# Reading a nanobody interface on TrmO, side chain by side chain

The target was TrmO, a tRNA (N6-threonylcarbamoyladenosine(37)-N6)-methyltransferase from Methanobacteriaceae, possibly just one domain of it.

Target sequence: MKSNLRDIMDEEIIFRPIGYVQSPYDDVDNMPKSTRQSGDVEAKMIINEEYIESMSSMKAGEEYMVLFYFHKSKGFKQRVPFMGNGPIKGLFSTHAPNRPNPIGVSTIRIKEIDGNVITFTGVDMLDGTPVLDIKDIL

Starting nanobody: QVQLVESGGGLVQAGGSLRLSCVVSGSVSNVYKMGWYRQAPGKQRELVAAIYSNGNTLYVDSVKGRFTISKDNAKKTVYLQMNSLKPEDTADYFCNLKLGPIGEDDVWGQGTQVTVSS

This is the structural model for those sequences.
């Protein structure tokens, strides 16, 4: 029993990006602290063309959840200041990008879809950010 | 070895126009994006406009509708057409070339000064 759990924990789980973000934010220091602070800033999400049919129900004006990889994240601490300057919390009670698996999640609003290119607002991703998945908002 | 040489800066009255050019010399492949950045005295360098290898463009809000980035692959040149210039646009303008979306492989030009008088 114990060896089955350790075998599972030793497995690597490999994700392949479905696309990437083209964003005006190319430096962590210039990033908004939250999606609310990004306002009307627009970015583009370039989806690999093999997934165009998966985009077929997406429409301008709708909100979607985007899961992405913090590709410039290095290491992590188990306790961090909430939102950079608030009370210290355990990492999993925060959205800090430095995590064991640096997966980010954000809600975006679609402005336009042109082929495999989604123009959106709610941008809190660096330029070049790999997109892992997209889900509707329930 | 890749080098970027900017030109086209100068002194212009508010409301005027300038066209900046950035010529890429040397052998380069797999360009991810090229961009224009600016730095005013006492401020951090900021993105102005970018053009990606797939032709997509992005602009910061302060220049949307006034500035246009474009490229000429045959001439290995990226342009920034700056219209309706304001004193707030006064800065050193730098061309940048990035080889990949991940990593730190940037090439910078030495810059060209733009001064907008009121």
């Amino acid at each position: 029993m114990k060896s089955n759990l350790r075998d599972i924990m030793d497995e690597e789980i490999i994700f392949r990006p479905i696309g990437y973000v083209q964003s005006p934010y190319d430096d962590v220091d210039n990033m908004p602290k939250s999606t609310r602070q990004s306002g009307d800033v627009e970015a583009k999400m370039i989806i690999n063309e093999e997934y165009i049919e998966s985009m077929s129900s997406m429409k301008a004006g709708e909100e979607y959840m985007v899961l992405f990889y913090f590709h410039k994240s290095k290491g992590f601490k188990q306790r961090v200041p909430f939102m950079g300057n608030g009370p210290i919390k355990g990492l999993f009670s925060t959205h800090a990008p430095n995590r064991p698996n640096p997966i980010g999640v954000s809600t975006i609003r679609i402005k336009e879809i042109d082929g495999n290119v989604i123009t959106f607002t709610g941008v809190d991703m660096l330029d070049g950010t790999p997109v892992l998945d997209i889900k509707d908002i329930l | 070895q890749v080098q970027l040489v900017e030109s086209g800066g100068g002194l212009v009255q508010a409301g005027g126009s300038l066209r900046l050019s950035c010529v890429v010399s040397g052998s380069v492949s797999n360009v991810y994006k090229m961009g224009w950045y600016r730095q005013a005295p006492g401020k951090q360098r900021e993105l102005v406009a970018a053009i990606y290898s797939n032709g997509n463009t992005l602009y910061v809000d302060s220049v949307k509708g006034r500035f246009t980035i474009s490229k000429d692959n045959a001439k290995k040149t990226v342009y920034l057409q700056m219209n309706s210039l304001k004193p707030e646009d006064t800065a050193d303008y730098f061309c940048n070339l990035k080889l990949g979306p991940i990593g730190e492989d940037d090439v910078w030009g030495q810059g060209t000064q733009v001064t907008v008088s009121s």

The target site took in strand residues Tyr20 to Gln22, Lys44, Ile46, Val117, Gly128 and Pro130, loop residues Ser23, Pro24, Asp26, His71, Lys72 and Asp127, and helical Asn30. Numbering runs sequentially along each chain, without an antibody scheme.

All structures and binding outcomes here were computed, not measured. Each variant was built on the best design so far, the working design, and compared with it.

## Variant 1: p.Asn54Asp

The starting nanobody had no reliable pose, so its CDR2 residue Asn54 had no contacts to assign. If I had to sum up the prediction for p.Asn54Asp in a word, it'd be "better".

Asp54 hydrogen-bonded to target Gln22, perhaps because a carboxylate is a strong acceptor for a glutamine amide. This became the working design.

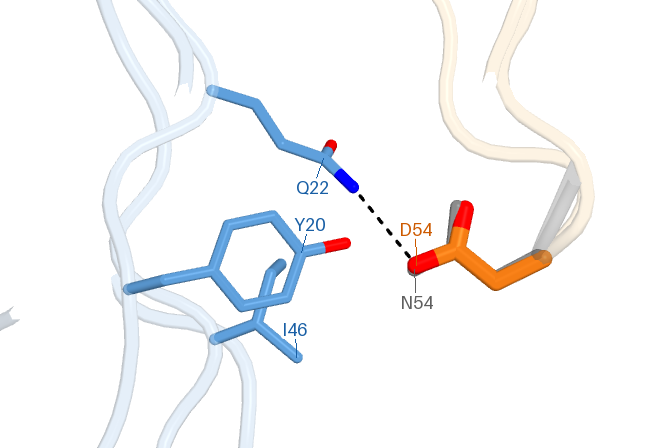
Binder change p.Asn54Asp near target Tyr20, Gln22 and Ile46, with the old side chain gray, the new one orange and target residues blue. Dashes in these pictures mark polar contacts in a single prediction; the text follows the consensus of the predictions, so the two can differ.

## Variant 2: p.Tyr52Phe, p.Asp54Trp, p.Asn56Lys

In CDR2, Tyr52 lay against target Gln22 and Asp127, hydrogen-bonding to the latter. Asp54 and Asn56 hydrogen-bonded to Gln22, and Asn56 also touched target Lys44. The variant's predicted standing was far below the working design.

No convincing pose emerged. Losing polar partners for Gln22 and Asp127 may have hurt, but no single change could be blamed.

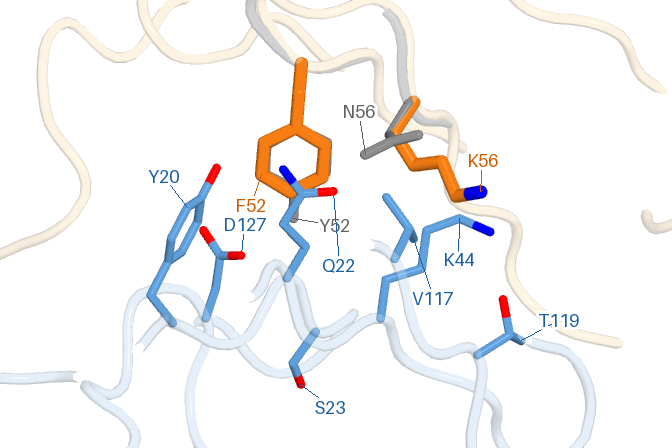
Changes p.Asn56Lys and p.Tyr52Phe, overlaid on the earlier pose near target Gln22, Lys44 and Asp127.

## Variant 3: p.Tyr32Trp

CDR1's Tyr32 rested on target Tyr20 and Asp127 and hydrogen-bonded to Asp127. With tryptophan installed, the nanobody was predicted to be a superior binder.

Trp32 kept those contacts and added Val21, Gln22 and Gly128, suggesting that the larger ring covered the strand surface more fully. Binder Lys33 and Tyr37 settled against target Asp127 and Asp26, respectively. Binder Leu58 traded Gln22 and Lys44 for Pro24, and binder Lys64 lost its salt bridge to target Glu42. The change was kept.

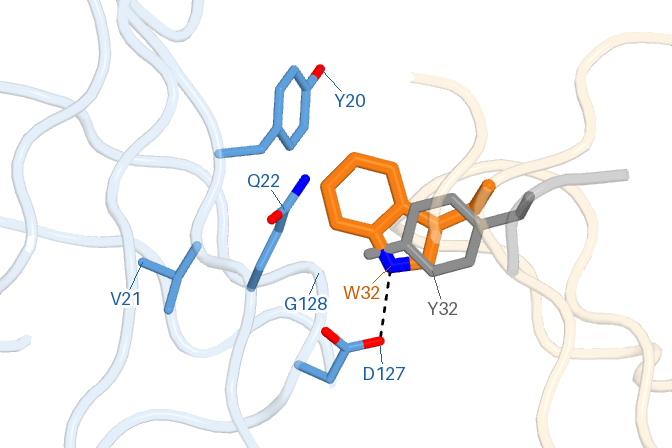
Change p.Tyr32Trp beside target Tyr20, Val21, Gln22, Asp127 and Gly128.

## Variant 4: p.Leu58Ser

Leu58, in CDR2, sat against target Ser23 and Pro24. In a word, the forecast for serine was "worse".

Ser58 only grazed Pro24, probably being too small and polar to cover it. Binder Leu47 also left Pro24, while binder Lys98 lost its bonds to target Asp127 and neared the like-charged target Lys72.

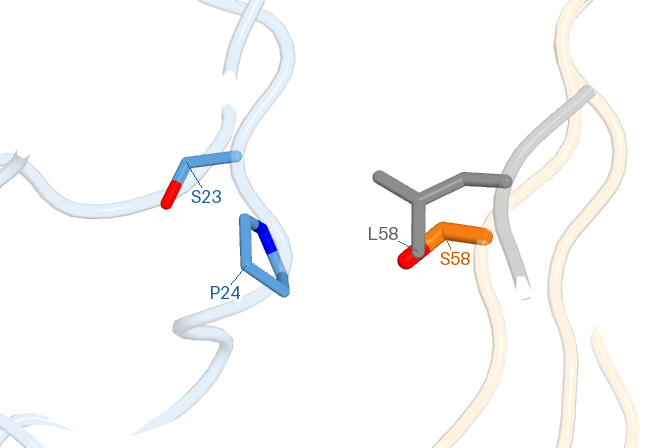
Change p.Leu58Ser beside target Ser23 and Pro24.

## Variant 5: p.Asn56His, p.Ile102Thr, p.Glu104Asp

Asn56 contacted target Gln22 and Lys44. In CDR3, Ile102 touched target Tyr20, His71 and Pro130, while Glu104 had no lasting partner. This set outperformed the working design in the predictions.

His56 retained the asparagine's contacts and reached Val117, while Thr102 let go of Tyr20. Asp104 formed a salt bridge with target Lys72, which also hydrogen-bonded to the backbone of binder Gly103. Either new foothold could have helped, and all three changes were carried forward.

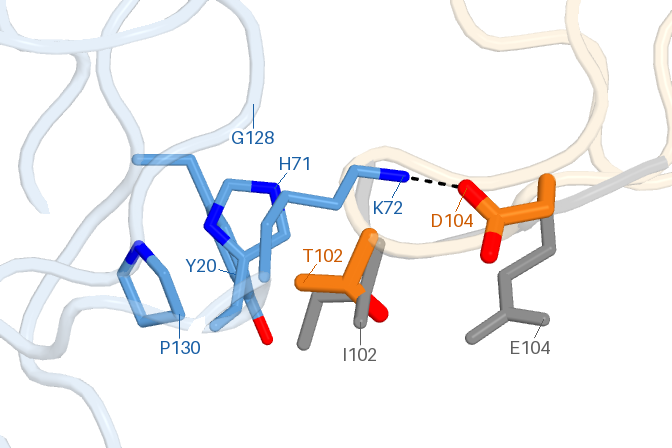
Changes p.Ile102Thr and p.Glu104Asp near target Tyr20, His71, Lys72 and Pro130.

## Variant 6: p.Tyr52Arg

Tyr52 now lay against target Gln22 and Asp127, hydrogen-bonding to Asp127 and the Ser23 backbone. With arginine installed, the nanobody was expected to be a far inferior binder.

It had no dependable pose. A positive charge near Asp127 apparently could not replace the rigid ring and its hydroxyl.

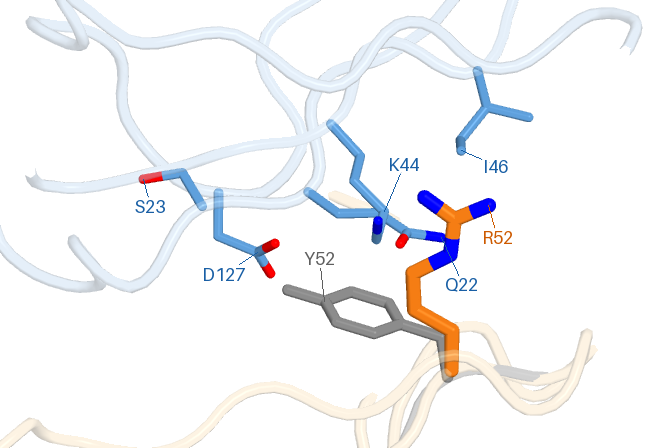
Change p.Tyr52Arg, overlaid on the earlier pose near target Gln22, Ser23 and Asp127.

## Variant 7: p.Tyr52Leu

Leucine replaced the same tyrosine, the partner of target Gln22, Ser23 and Asp127. My short summary of the prediction would be "far worse".

The pose was again unresolved. Leucine offers nonpolar bulk but no side-chain hydrogen bonds, a plausible shortcoming in this polar patch.

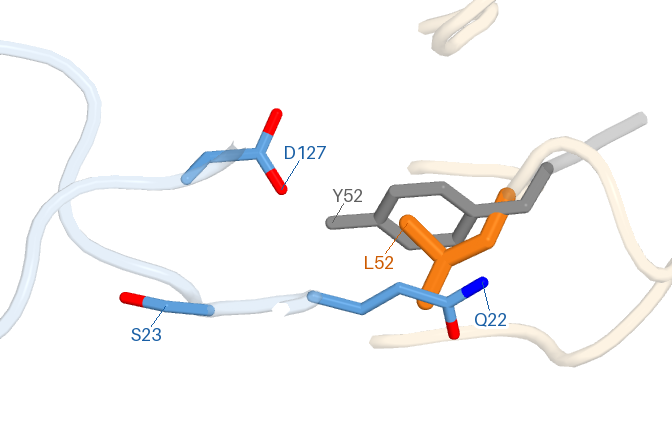
Change p.Tyr52Leu, overlaid on the earlier pose near target Gln22, Ser23 and Asp127.

## Variant 8: p.Trp32Ser, p.Leu58Tyr, p.Asp104Tyr

Trp32 covered target Tyr20 to Gln22, Asp127 and Gly128. Leu58 touched target Ser23 and Pro24, and Asp104 paired with target Lys72. The computed standing of this set was far beneath the working design.

No trustworthy pose remained. Removing the broad tryptophan ring was a likely contributor, though it was not tested separately here.

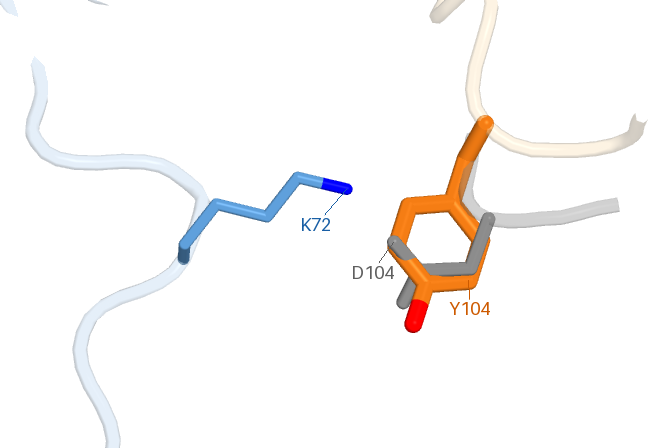
Change p.Asp104Tyr, overlaid on the earlier pose near target Lys72.

## Variant 9: p.Asp104Asn

Asp104 held a salt bridge to target Lys72. With asparagine in place, the nanobody was modelled as a roughly equivalent binder.

Asn104 hydrogen-bonded to Lys72 instead, suggesting that a neutral acceptor was enough. The working design kept aspartate.

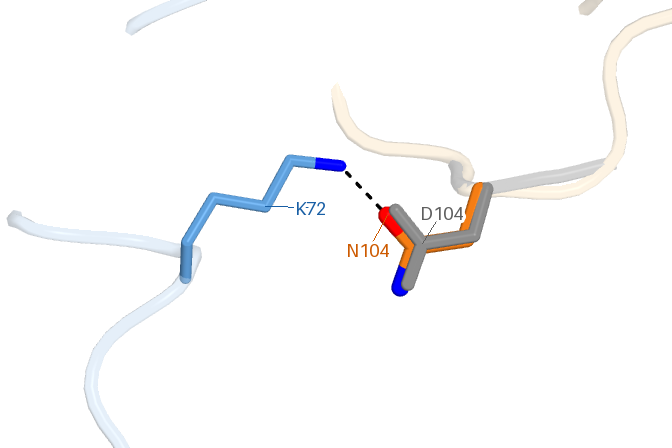
Change p.Asp104Asn beside target Lys72.

## Variant 10: p.His56Asn, p.Leu58Ile, p.Thr102Ile

His56 contacted target Gln22, Lys44 and Val117, Leu58 met Ser23 and Pro24, and Thr102 met His71 and Pro130. One word covered the prediction: "worse".

Ile58 added Gln22 and Ile102 regained Tyr20, but Asn56 lost Val117. Binder Gly103 lost its bond to target Lys72, which binder Lys98 now approached. Those costs may have outweighed the extra packing.

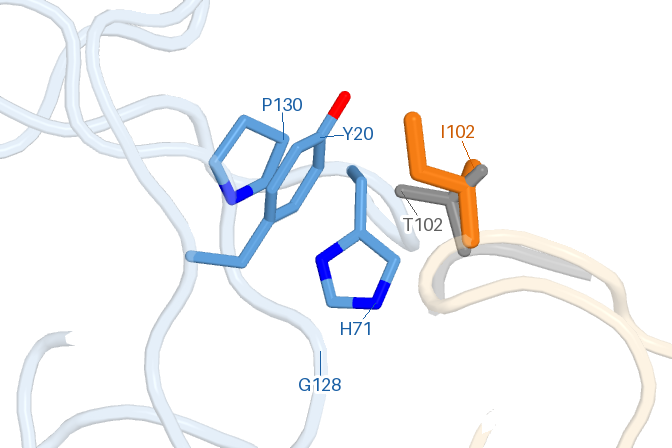
Change p.Thr102Ile near target Tyr20, His71, Gly128 and Pro130.

## Variant 11: p.Tyr52Thr

Threonine took the place of Tyr52, which bridged target Gln22, Ser23 and Asp127. It was predicted to underperform the working design by a wide margin.

No credible pose was found. Threonine has a hydroxyl, but presumably lacked tyrosine's reach and flat packing face.

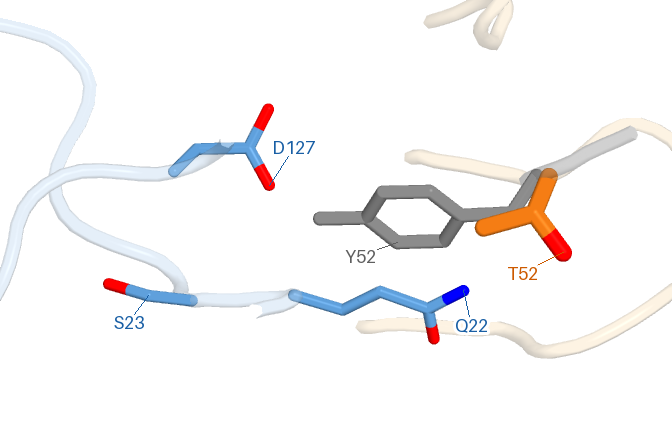
Change p.Tyr52Thr, overlaid on the earlier pose near target Gln22, Ser23 and Asp127.

## Variant 12: p.Lys33Ser, p.Tyr52Leu, p.Thr102Ile

CDR1's Lys33 formed salt bridges with target Asp26 and Asp127. Tyr52 engaged Gln22, Ser23 and Asp127, and Thr102 touched His71 and Pro130. With these changes installed, a much poorer binder was predicted.

The pose was uncertain. Since p.Tyr52Leu had done this alone, little could be learned about the other two changes.

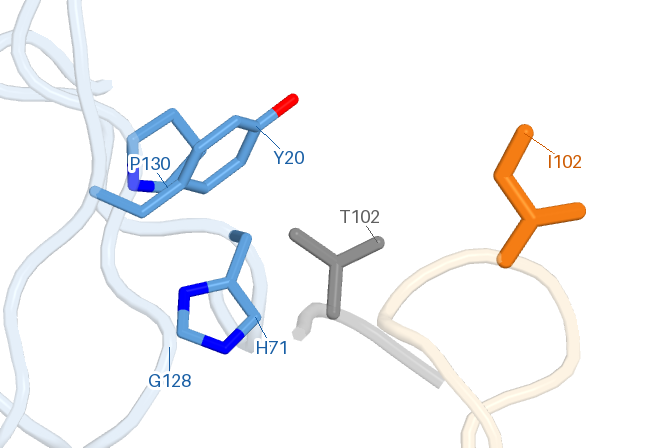
Change p.Thr102Ile, overlaid on the earlier pose near target Tyr20, His71 and Pro130.

## Variant 13: p.Trp32Asn

Trp32 spread over target Tyr20 to Gln22 and Gly128 and hydrogen-bonded to Asp127. I'd sum up the computed result for asparagine as "much worse".

The nanobody lost its well-defined pose. Asparagine can also donate hydrogen bonds, so the missing aromatic surface seemed the likelier cause.

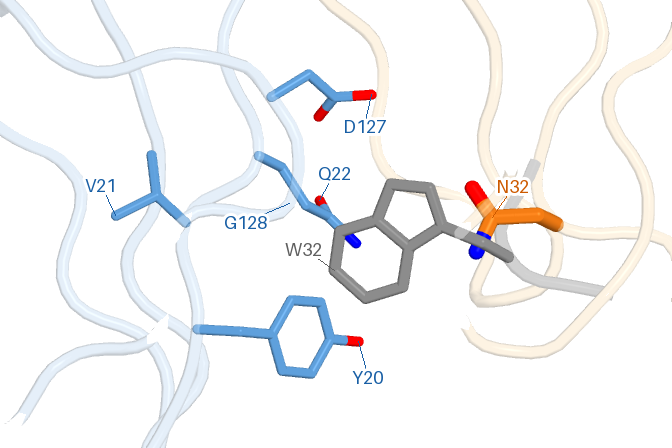
Change p.Trp32Asn, overlaid on the earlier pose near target Tyr20, Gln22 and Asp127.

## Variant 14: p.Asn30Ser, p.Leu58Ile, p.Lys98Arg

The binder's Asn30, in CDR1, had no steady partner, and Leu58 rested on target Ser23 and Pro24. CDR3's Lys98 bonded to both the side chain and backbone of target Asp127. In the predictions, this set trailed the working design.

Ser30 stayed uninvolved, and Ile58 merely brushed Ser23 and Pro24. Arg98 kept the salt bridge but lost the backbone hydrogen bond. Either loosened contact might explain the drop.

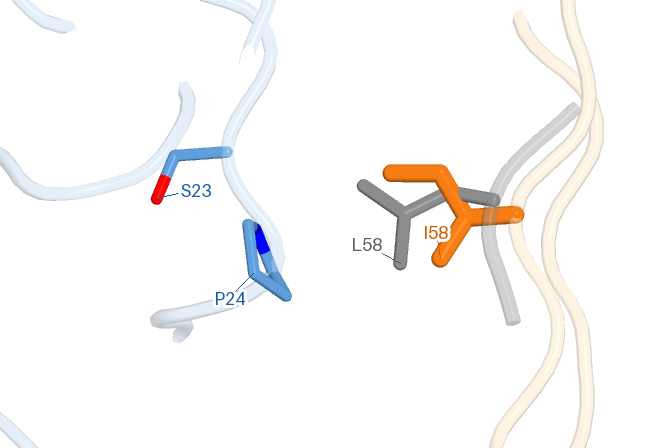
Change p.Leu58Ile beside target Ser23 and Pro24.

## Variant 15: p.Leu58Phe

Phenylalanine replaced the leucine lying against target Ser23 and Pro24. With it installed, the nanobody was expected to bind about equally well.

Phe58 gave up Ser23 but stayed on Pro24, suggesting that nonpolar cover for the proline was what counted. Leucine was retained.

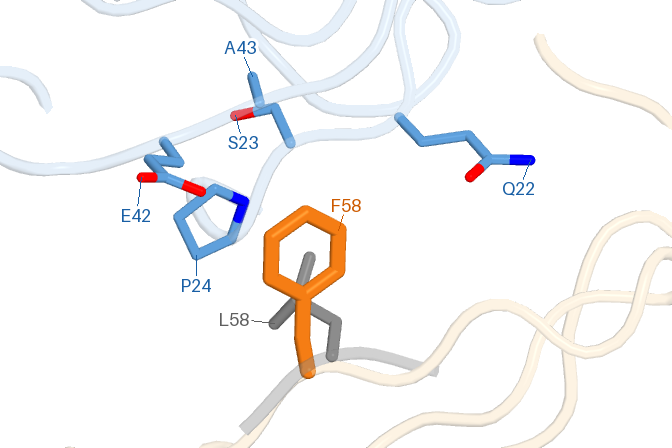
Change p.Leu58Phe near target Gln22, Ser23 and Pro24.

## Variant 16: p.Met34Tyr, p.Thr57Leu, p.Asp106Ser

Met34 in CDR1, Thr57 in CDR2 and Asp106 in CDR3 all lacked steady contact with the target. In a word, the prediction was "better".

The replacements made no steady contact either, so the contacts did not explain the gain. All three were kept.

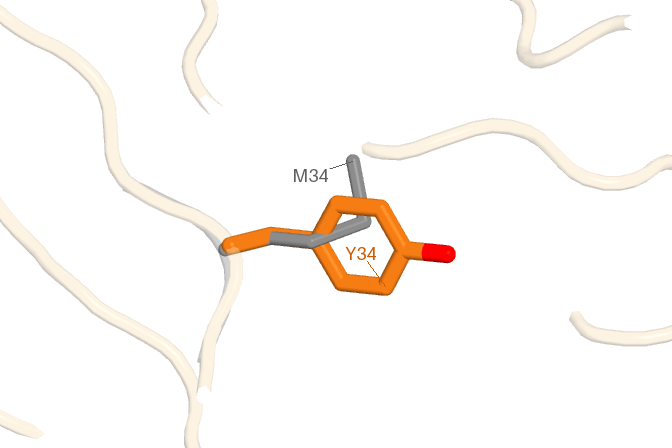
Change p.Met34Tyr, with no target residue close enough to be drawn.

## What this target wants from a binder

Variant 16 was the best overall, predicted to be far better than the start and modelled with a confident interface. It combined the changes from variants 1, 3, 5 and 16.

Final nanobody: QVQLVESGGGLVQAGGSLRLSCVVSGSVSNVWKYGWYRQAPGKQRELVAAIYSDGHLLYVDSVKGRFTISKDNAKKTVYLQMNSLKPEDTADYFCNLKLGPTGDDSVWGQGTQVTVSS

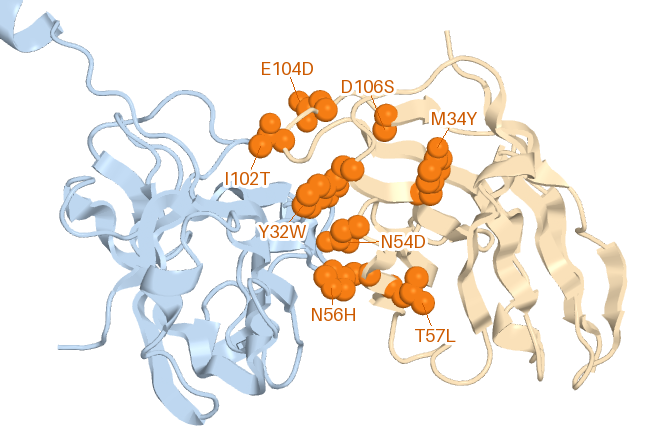
The final complex, with the target pale blue, the binder pale orange and side chains that differ from the start as orange spheres.

The predictions favored two aromatic anchors that could also hydrogen-bond to target Asp127: Trp32 across the Tyr20 to Gln22 strand, and Tyr52 against Gln22. Binder Lys33 and Lys98 supplied positive charge to Asp127, and Lys33 and framework Tyr37 engaged target Asp26, although these three were never changed on their own.

Around the anchors, the favored design met target Gln22 with hydrogen-bonding Asp54 and His56, the latter reaching Lys44 and Val117. Target Pro24 suited a sizeable nonpolar residue at binder position 58, leucine or phenylalanine, alongside framework Leu47. In CDR3, Pro101 and Thr102 together covered target Tyr20, His71, Gly128 and Pro130, while either aspartate or asparagine at 104 served target Lys72.

The predictions argued most strongly against small polar residues at binder position 32 and against arginine, leucine or threonine at 52. They also disfavored serine at 58, and isoleucine there appeared only in combinations that fell behind.